# Designing a minibinder for an Actinomyces DUF2017 protein

The target is a DUF2017 domain-containing protein from Actinomyces.

Target sequence: MKAFAAVDGGWESQLEAWEREALAGLLLQVTTVLRADDDHPAETSADRALRAEAALAREALLPDASEDPEIAVAISARSRDDLRGLKDSRSRDAVAELLAPSGTGGAVRVPAGAEGAWLGALNDARLLLARRLGIDSPEAAEAIHSLADSMPSGSADPQVRERHAAAILYTMLTWWQESLVSGLLGD

Starting binder: MLYRILRQANRLMKTERGRRALAEFLDRTRDDSPSEWLRALDEFLEYAEENGGGDADEFFRRYR

Backbone model:
């Protein structure tokens, strides 16, 4: 994965196919979490776990704005719908670009003016991973970067493998997002 | 259902054809309601798996 580079009309980053797949899969999870509700019963323990994760992630992605319950419900419902729509739209746009890159030589392209939407989508994906990894502080986030380097690859335990993969994705997302921020600040 | 959807989507993304088909599906379903979108996605992924990566234009013609 390459740092974002300035190009005419925006930014471009060259990614390997497996990197685009992993990030697109994660951002697709963000949009499915935002669109999921309770109208589909869980039939397996994997479905129940994913629904519980989705519910916690939705609360983190769509927080309440007021402590007065009646005002919070009214304001949160309207603001929540607007915010859900924004987060869903930018996550789907990012997935579509990752799946079918429009940049030069198959690069992932971020158009000028779309940087805020992309930073937000990457932040939502990092928040989903943070909930899965139990990251609740800057110290915990730093420990995850060390964990990604130190965890044995090829563990037979599926839960250990999943946690290691999530730590790698979190580290990749953090670095990739920072490359876009650095580009914006250093121009 | 969510687990099945995510597993099927990950398999579809392994090929360039599948990635393009899913990208087009996402573009065409921008205005769907959340529950309609999840049903459409489930149906699309089932179609794509049966047709070796699928074609979004064919899917929408069949399920219009």
């Amino acid at each position: 994965m390459k740092a974002f580079a300035a190009v005419d009309g925006g930014w471009e980053s060259q990614l390997e196919a497996w990197e685009r797949e992993a990030l697109a899969g994660l951002l697709l999870q963000v949009t499915t979490v935002l669109r999921a509700d309770d109208d589909h019963p869980a039939e397996t323990s994997a479905d129940r776990a994913l629904r519980a994760e989705a519910a916690l992630a939705r609360e983190a992605l769509l927080p309440d704005a007021s402590e007065d319950p009646e005002i919070a419900v009214a304001i949160s419902a309207r603001s929540r719908d607007d915010l859900r729509g924004l987060k869903d739209s930018r996550s789907r746009d990012a997935v579509a670009e990752l799946l079918a890159p429009s940049g030069t030589g198959g690069a992932v392209r971020v158009p000028a003016g779309a940087e805020g939407a992309w930073l937000g989508a990457l932040n939502d994906a990092r928040l989903l991973l943070a909930r899965r990894l139990g990251i609740d502080s800057p110290e915990a986030a730093e420990a995850i970067h060390s964990l990604a380097d130190s965890m044995p690859s090829g563990s037979a335990d599926p839960q250990v493998r999943e946690r290691h993969a999530a730590a790698i994705l979190y580290t990749m997302l953090t670095w990739w997002q920072e490359s876009l921020v650095s580009g914006l600040l250093g121009d | 259902m969510l687990y099945r959807i995510l597993r099927q989507a990950n398999r579809l993304m392994k090929t360039e054809r599948g990635r393009r088909a899913l990208a087009e599906f996402l573009d065409r379903t921008r205005d769907d309601s959340p529950s309609e979108w999840l049903r459409a996605l489930d149906e699309f992924l089932e179609y794509a798996e049966e047709n070796g990566g699928g074609d979004a234009d064919e899917f929408f013609r069949r399920y219009r």

All structures here are computer models, and the binding outcomes drawn from them are predictions, not measurements.

## Helix 2 and the N-terminus

Q: L26, in binder helix 2, rests on the target's V95. What does the mutation L26M do?

A: The score is about level with the baseline, the best design so far, which stays. Methionine keeps the target's V95 and reaches L28 and R92, without evident benefit.

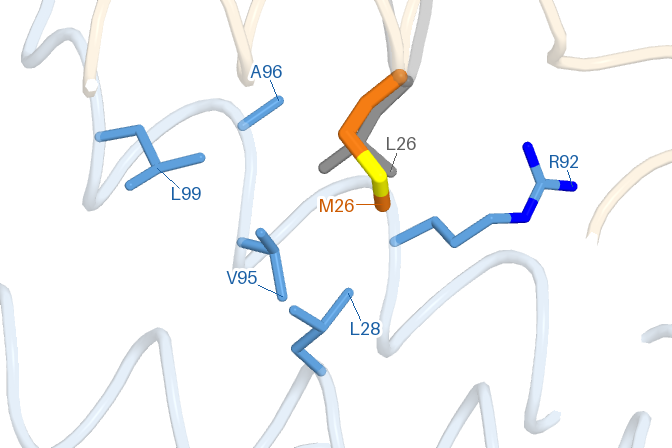
L26M near the target's L28, R92 and V95, with the old side chain gray, the new one orange and target residues blue. Each close-up shows one of several predicted models, with close polar atoms joined by dashes; the discussion ignores those that don't recur across predictions.

Q: Y3, in binder helix 1, lies against the target's A46. How does Y3H compare?

A: It is about as likely to bind, by the model, and is not kept. Histidine only grazes the target's A46, D47 and L50, suggesting that the tyrosine's packing contributes little.

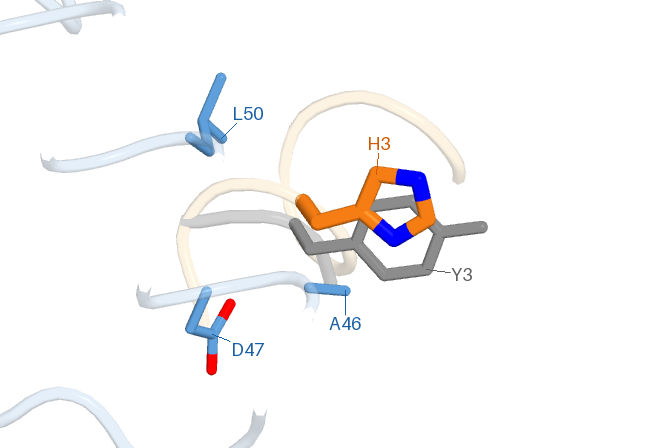
Y3H beside the target's A46, D47 and L50.

## Around helix 3 and the chain's tip

Q: L41, in binder helix 3, just brushes the target's T32. What follows from L41K?

A: This mutant is inferior by the score, and the model cannot place it reliably. A charge here may disturb hydrophobic packing within the binder or at the interface.

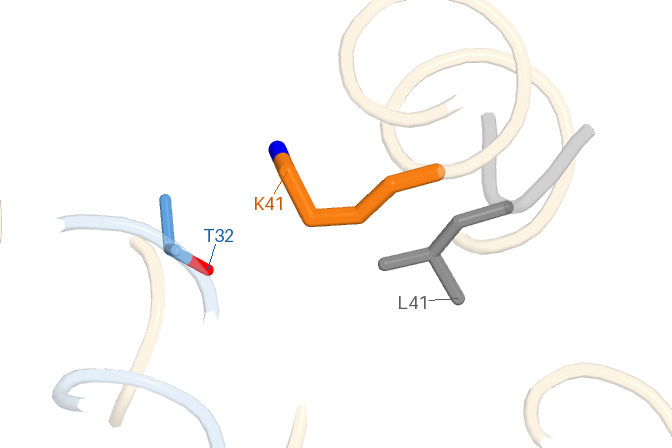
L41K near the target's T32.

Q: The binder's L22, in helix 2, contacts the target's L99, and its P34, in helix 3, contacts the target's R35. What if L22Y and P34V come together?

A: The model rates binding as less likely and finds no convincing arrangement. Tyrosine may crowd a site that fits leucine, or losing proline may alter the start of helix 3. Their effects cannot be separated.

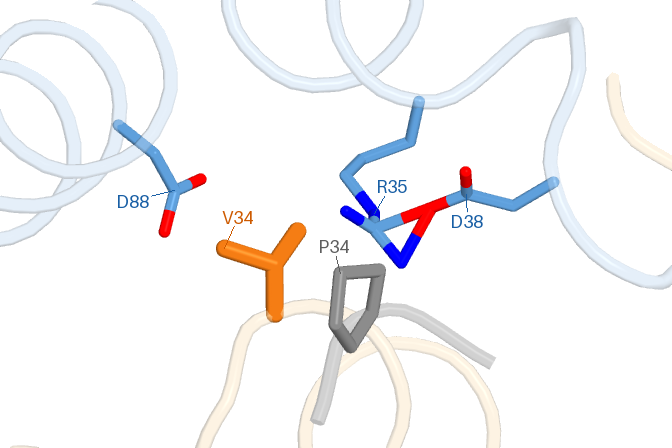
P34V with the target's R35, D38 and D88.

Q: The binder's M1, at the chain's tip, forms a backbone hydrogen bond with the target's D47. Does M1A matter?

A: The score hardly moves, and methionine stays. The bond survives, as expected for one that needs no particular binder side chain.

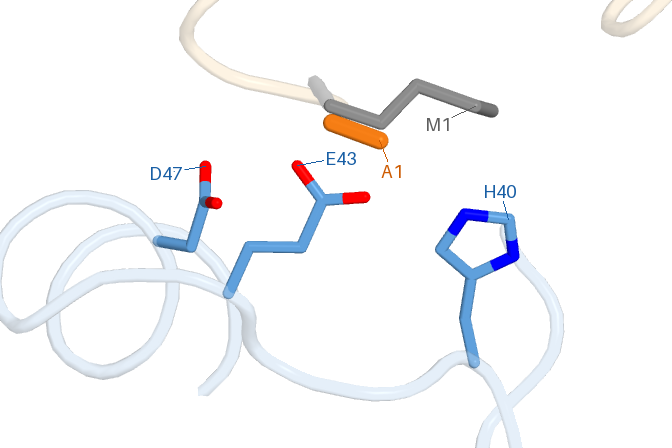
M1A near the target's H40, E43 and D47.

Q: The binder's L41 still skims the target's T32. How does L41I fare?

A: It ties with the baseline by the score and is set aside. Isoleucine lightly touches the target's L28. Together with the lysine result, this suggests that the position needs hydrophobic character more than an exact shape.

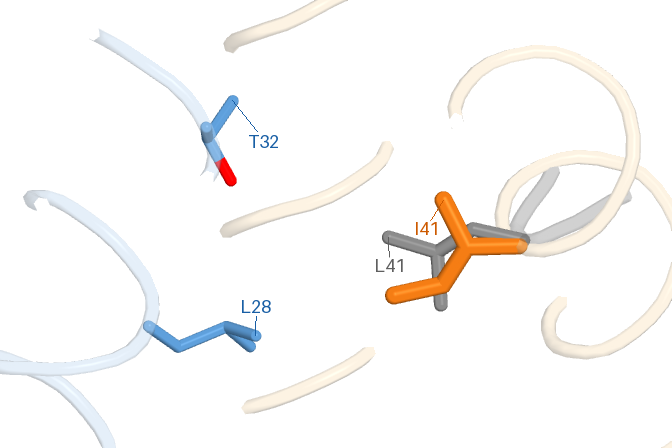
L41I with the target's L28 and T32.

Q: L38, in binder helix 3, leans on the target's R35. What happens with L38F?

A: The mutant is superior by the score and becomes the baseline. Phenylalanine covers the target's T32 and A36 as well as R35. Its broad ring probably buries more surface where the target's helix gives way to a loop.

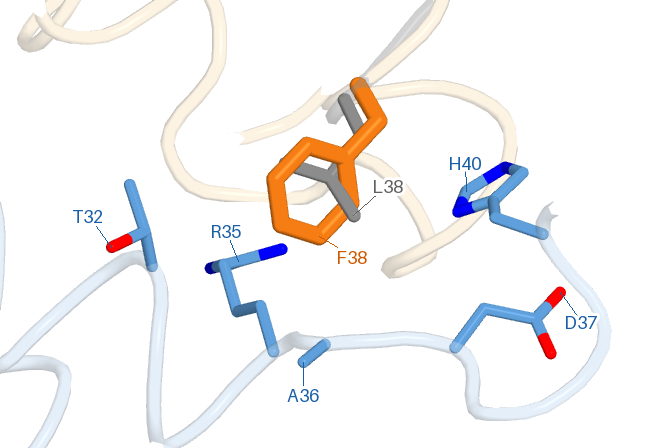
L38F by the target's T32, R35 and A36.

Q: S35, also in binder helix 3, has no lasting contact with the target. What does S35D bring?

A: Binding becomes more likely, by the model, and the mutation is kept. Aspartate has no stable partner either, but the binder's L2 gains a backbone hydrogen bond to the target's D47, and its L6 meets the target's L28. A negative charge can stabilize a helix's first turn, which may help indirectly.

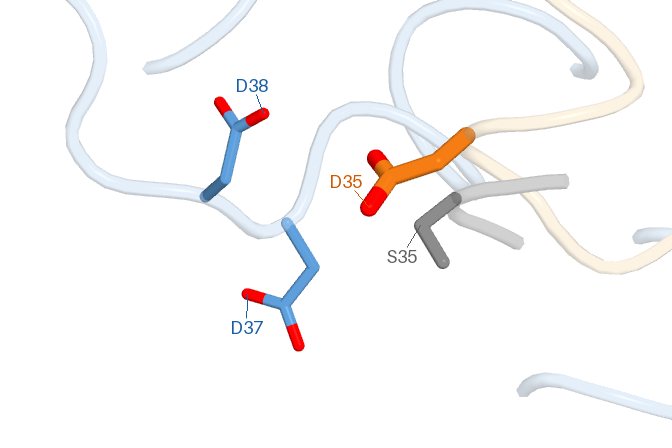
S35D with the target's D37 and D38.

## The middle of helix 2

Q: The binder's L26 sits against the target's V95. What is the effect of L26I?

A: By the score it is superior, so isoleucine joins the baseline. It packs against the target's R92, V95 and A96. The binder's A23 shifts from the target's L99 to A96, and its T29 and D32 gain backbone hydrogen bonds to the target's R92. The binder's R4 and W37 lose their links to the target's E43 and T32, respectively. Since methionine brought no gain, isoleucine's branching near the backbone may be what seats this helix better.

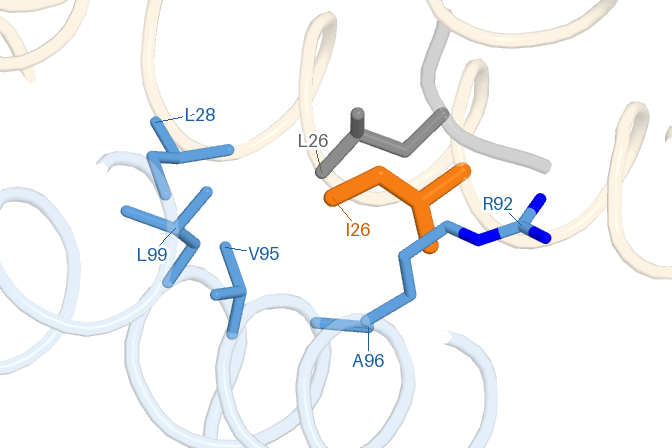
L26I among the target's R92, V95 and A96.

Q: The binder's L22 nestles against the target's L99. How does L22P turn out?

A: It is far less likely to bind, by the model, which yields no dependable placement. Proline probably disrupts helix 2 while removing leucine's hydrophobic contact.

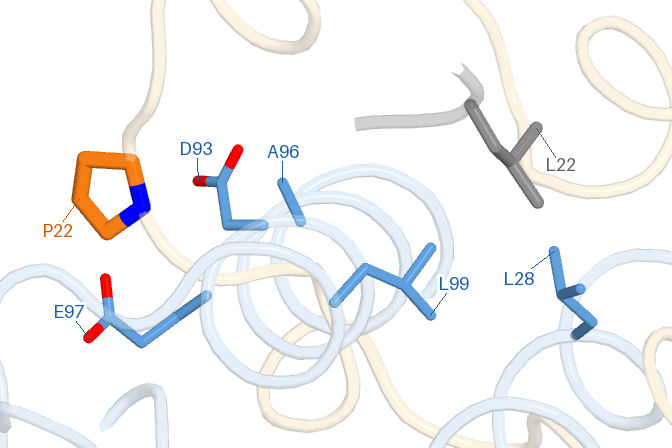
L22P laid onto the earlier design's pose, near the target's L28, A96 and L99.

## Helix 1 and the target's charged surface

Q: The binder's Y3 now contacts the target's A46 and L50, with a backbone hydrogen bond to D47. Its K14, also in helix 1, forms a salt bridge with the target's E21. What do Y3A and K14R do together?

A: The pair is far inferior by the score and is dropped. Alanine keeps the target's A46 and D47 but loses L50, while arginine scarcely reaches the target's E21. The binder's T29 and P34 also lose their contacts with the target's R92 and D88, respectively. The broken salt bridge is a plausible cause, though neither mutation is tested alone.

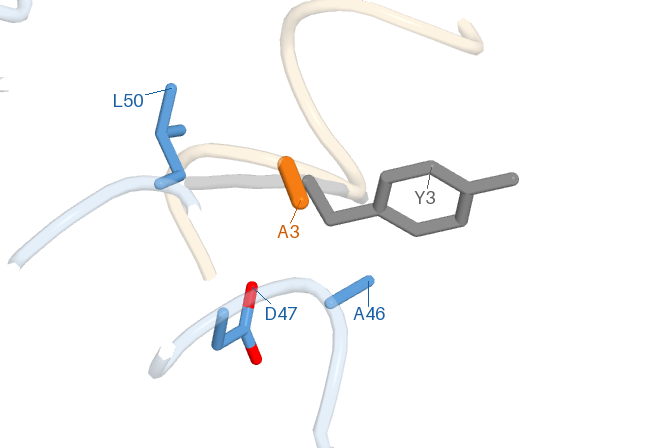
Y3A near the target's A46, D47 and L50.

Q: R19, in binder helix 2, touches the target's L99 and lies near its likewise positive R20. What comes of R19G?

A: Predicted binding is essentially unchanged, so arginine remains. Glycine hardly meets the target's L99, and the binder's M1 and Y3 lose their backbone bonds to the target's D47. Relief from charge repulsion may offset these losses.

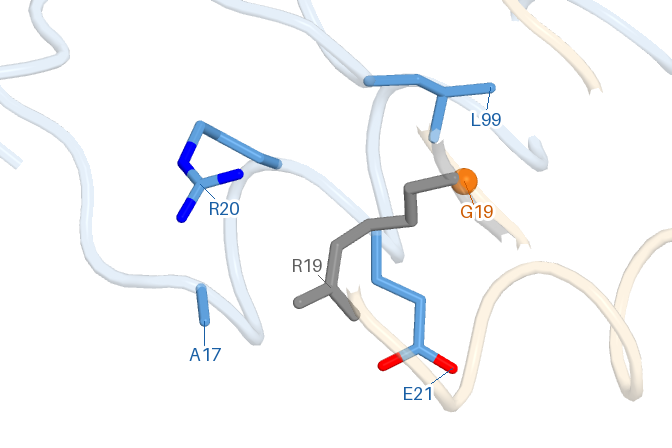
R19G with the target's R20, E21 and L99.

## Helix 3 and the start of helix 1

Q: W37, in binder helix 3, lies on the target's T31 and R92. How does W37Y compare?

A: The two score about equally, and tryptophan stays. Tyrosine holds the target's R92 but not T31, while the binder's L2 replaces its L6 against the target's T32. A smaller aromatic ring seems sufficient.

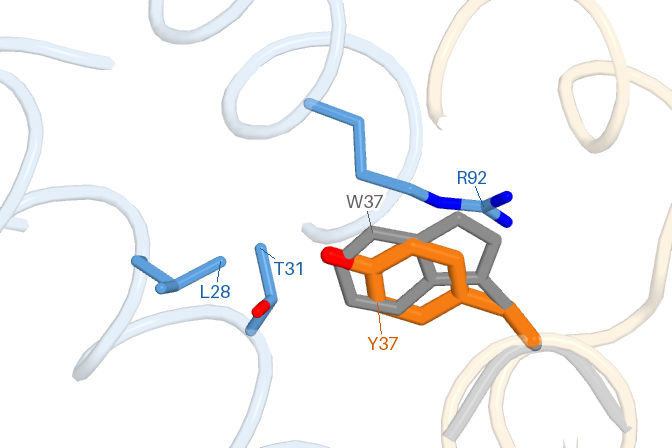
W37Y beside the target's L28, T31 and R92.

Q: The binder's Y3 still meets the target's A46, D47 and L50, while its D27, in helix 2, has no regular partner. What about Y3A with D27R?

A: This mutant is more likely to bind, by the model, and both mutations carry forward. Alanine retains only the backbone bond to the target's D47, and arginine brushes the target's A96 and A100. Such sparse contacts do not explain the gain, and neither mutation can claim it alone. Still, Y3A is tolerated here, which points toward K14R in the earlier pair's decline.

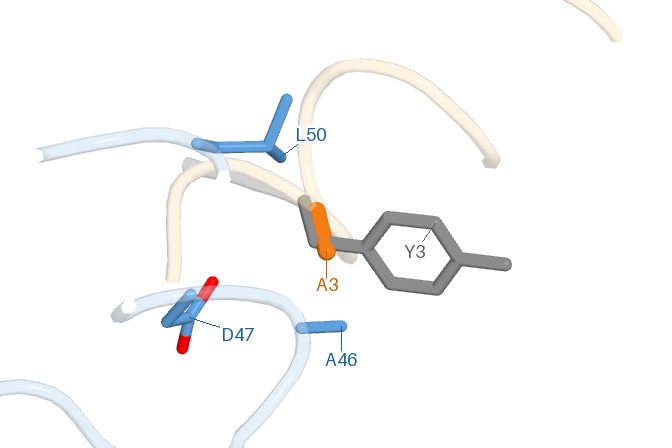
Y3A with the target's A46, D47 and L50.

Q: L2, in binder helix 1, packs against the target's L50 and makes a backbone hydrogen bond to D47. What does L2N change?

A: The score marks it as superior, and it becomes the baseline. Asparagine lies against the target's T32 instead, and the binder's M13 gains the target's L28. The binder's first three residues lose their backbone bonds to the target's E43 and D47. Releasing this end may let helix 1 settle better against the target's hydrophobic patch.

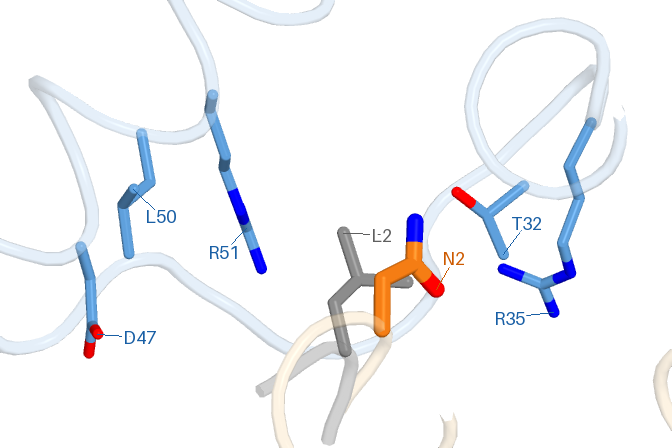
L2N near the target's T32, D47 and L50.

## What the target wants from a binder

The best design carries L2N, Y3A, L26I, D27R, S35D and L38F. It is far superior to the start by the score, and its interface is modeled with confidence.

Final binder: MNARILRQANRLMKTERGRRALAEFIRRTRDDSPDEWFRALDEFLEYAEENGGGDADEFFRRYR

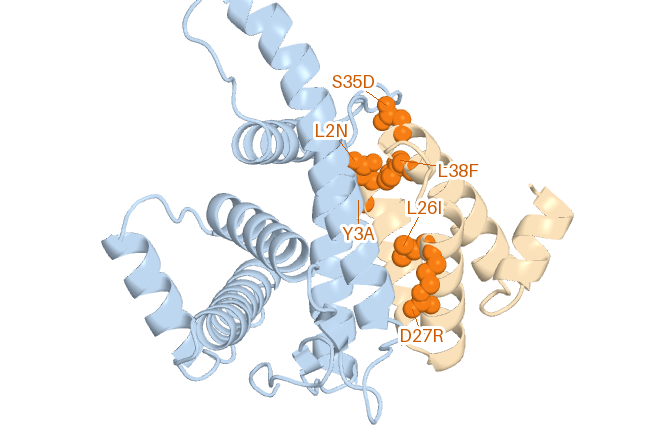
The final complex, with the target pale blue, the binder pale orange and side chains that differ from the start as orange spheres.

The predictions favor hydrophobic cover for the target's L28, V95, A96 and L99, supplied by the binder's L6, M13, L22, A23 and I26, with isoleucine preferred at 26. In binder helix 3, they favor phenylalanine at 38 against the target's T32 and R35, and accept tryptophan or tyrosine at 37 against the target's R92.

Polar contacts surround this core. The binder's K14 and R19 pair with the target's E21, and its R30 with the target's D93. Its D35, unpaired when introduced, ends up bridging to the target's R84, while its T29 and D32 make backbone hydrogen bonds to the target's R92. At the binder's N-terminus, asparagine is favored over leucine at 2, and gripping the target's A46, D47 and L50 appears unnecessary.

The predictions argue against proline at binder position 22 and lysine at 41. K14R, L22Y and P34V also call for caution, although each appears only within an inferior pair.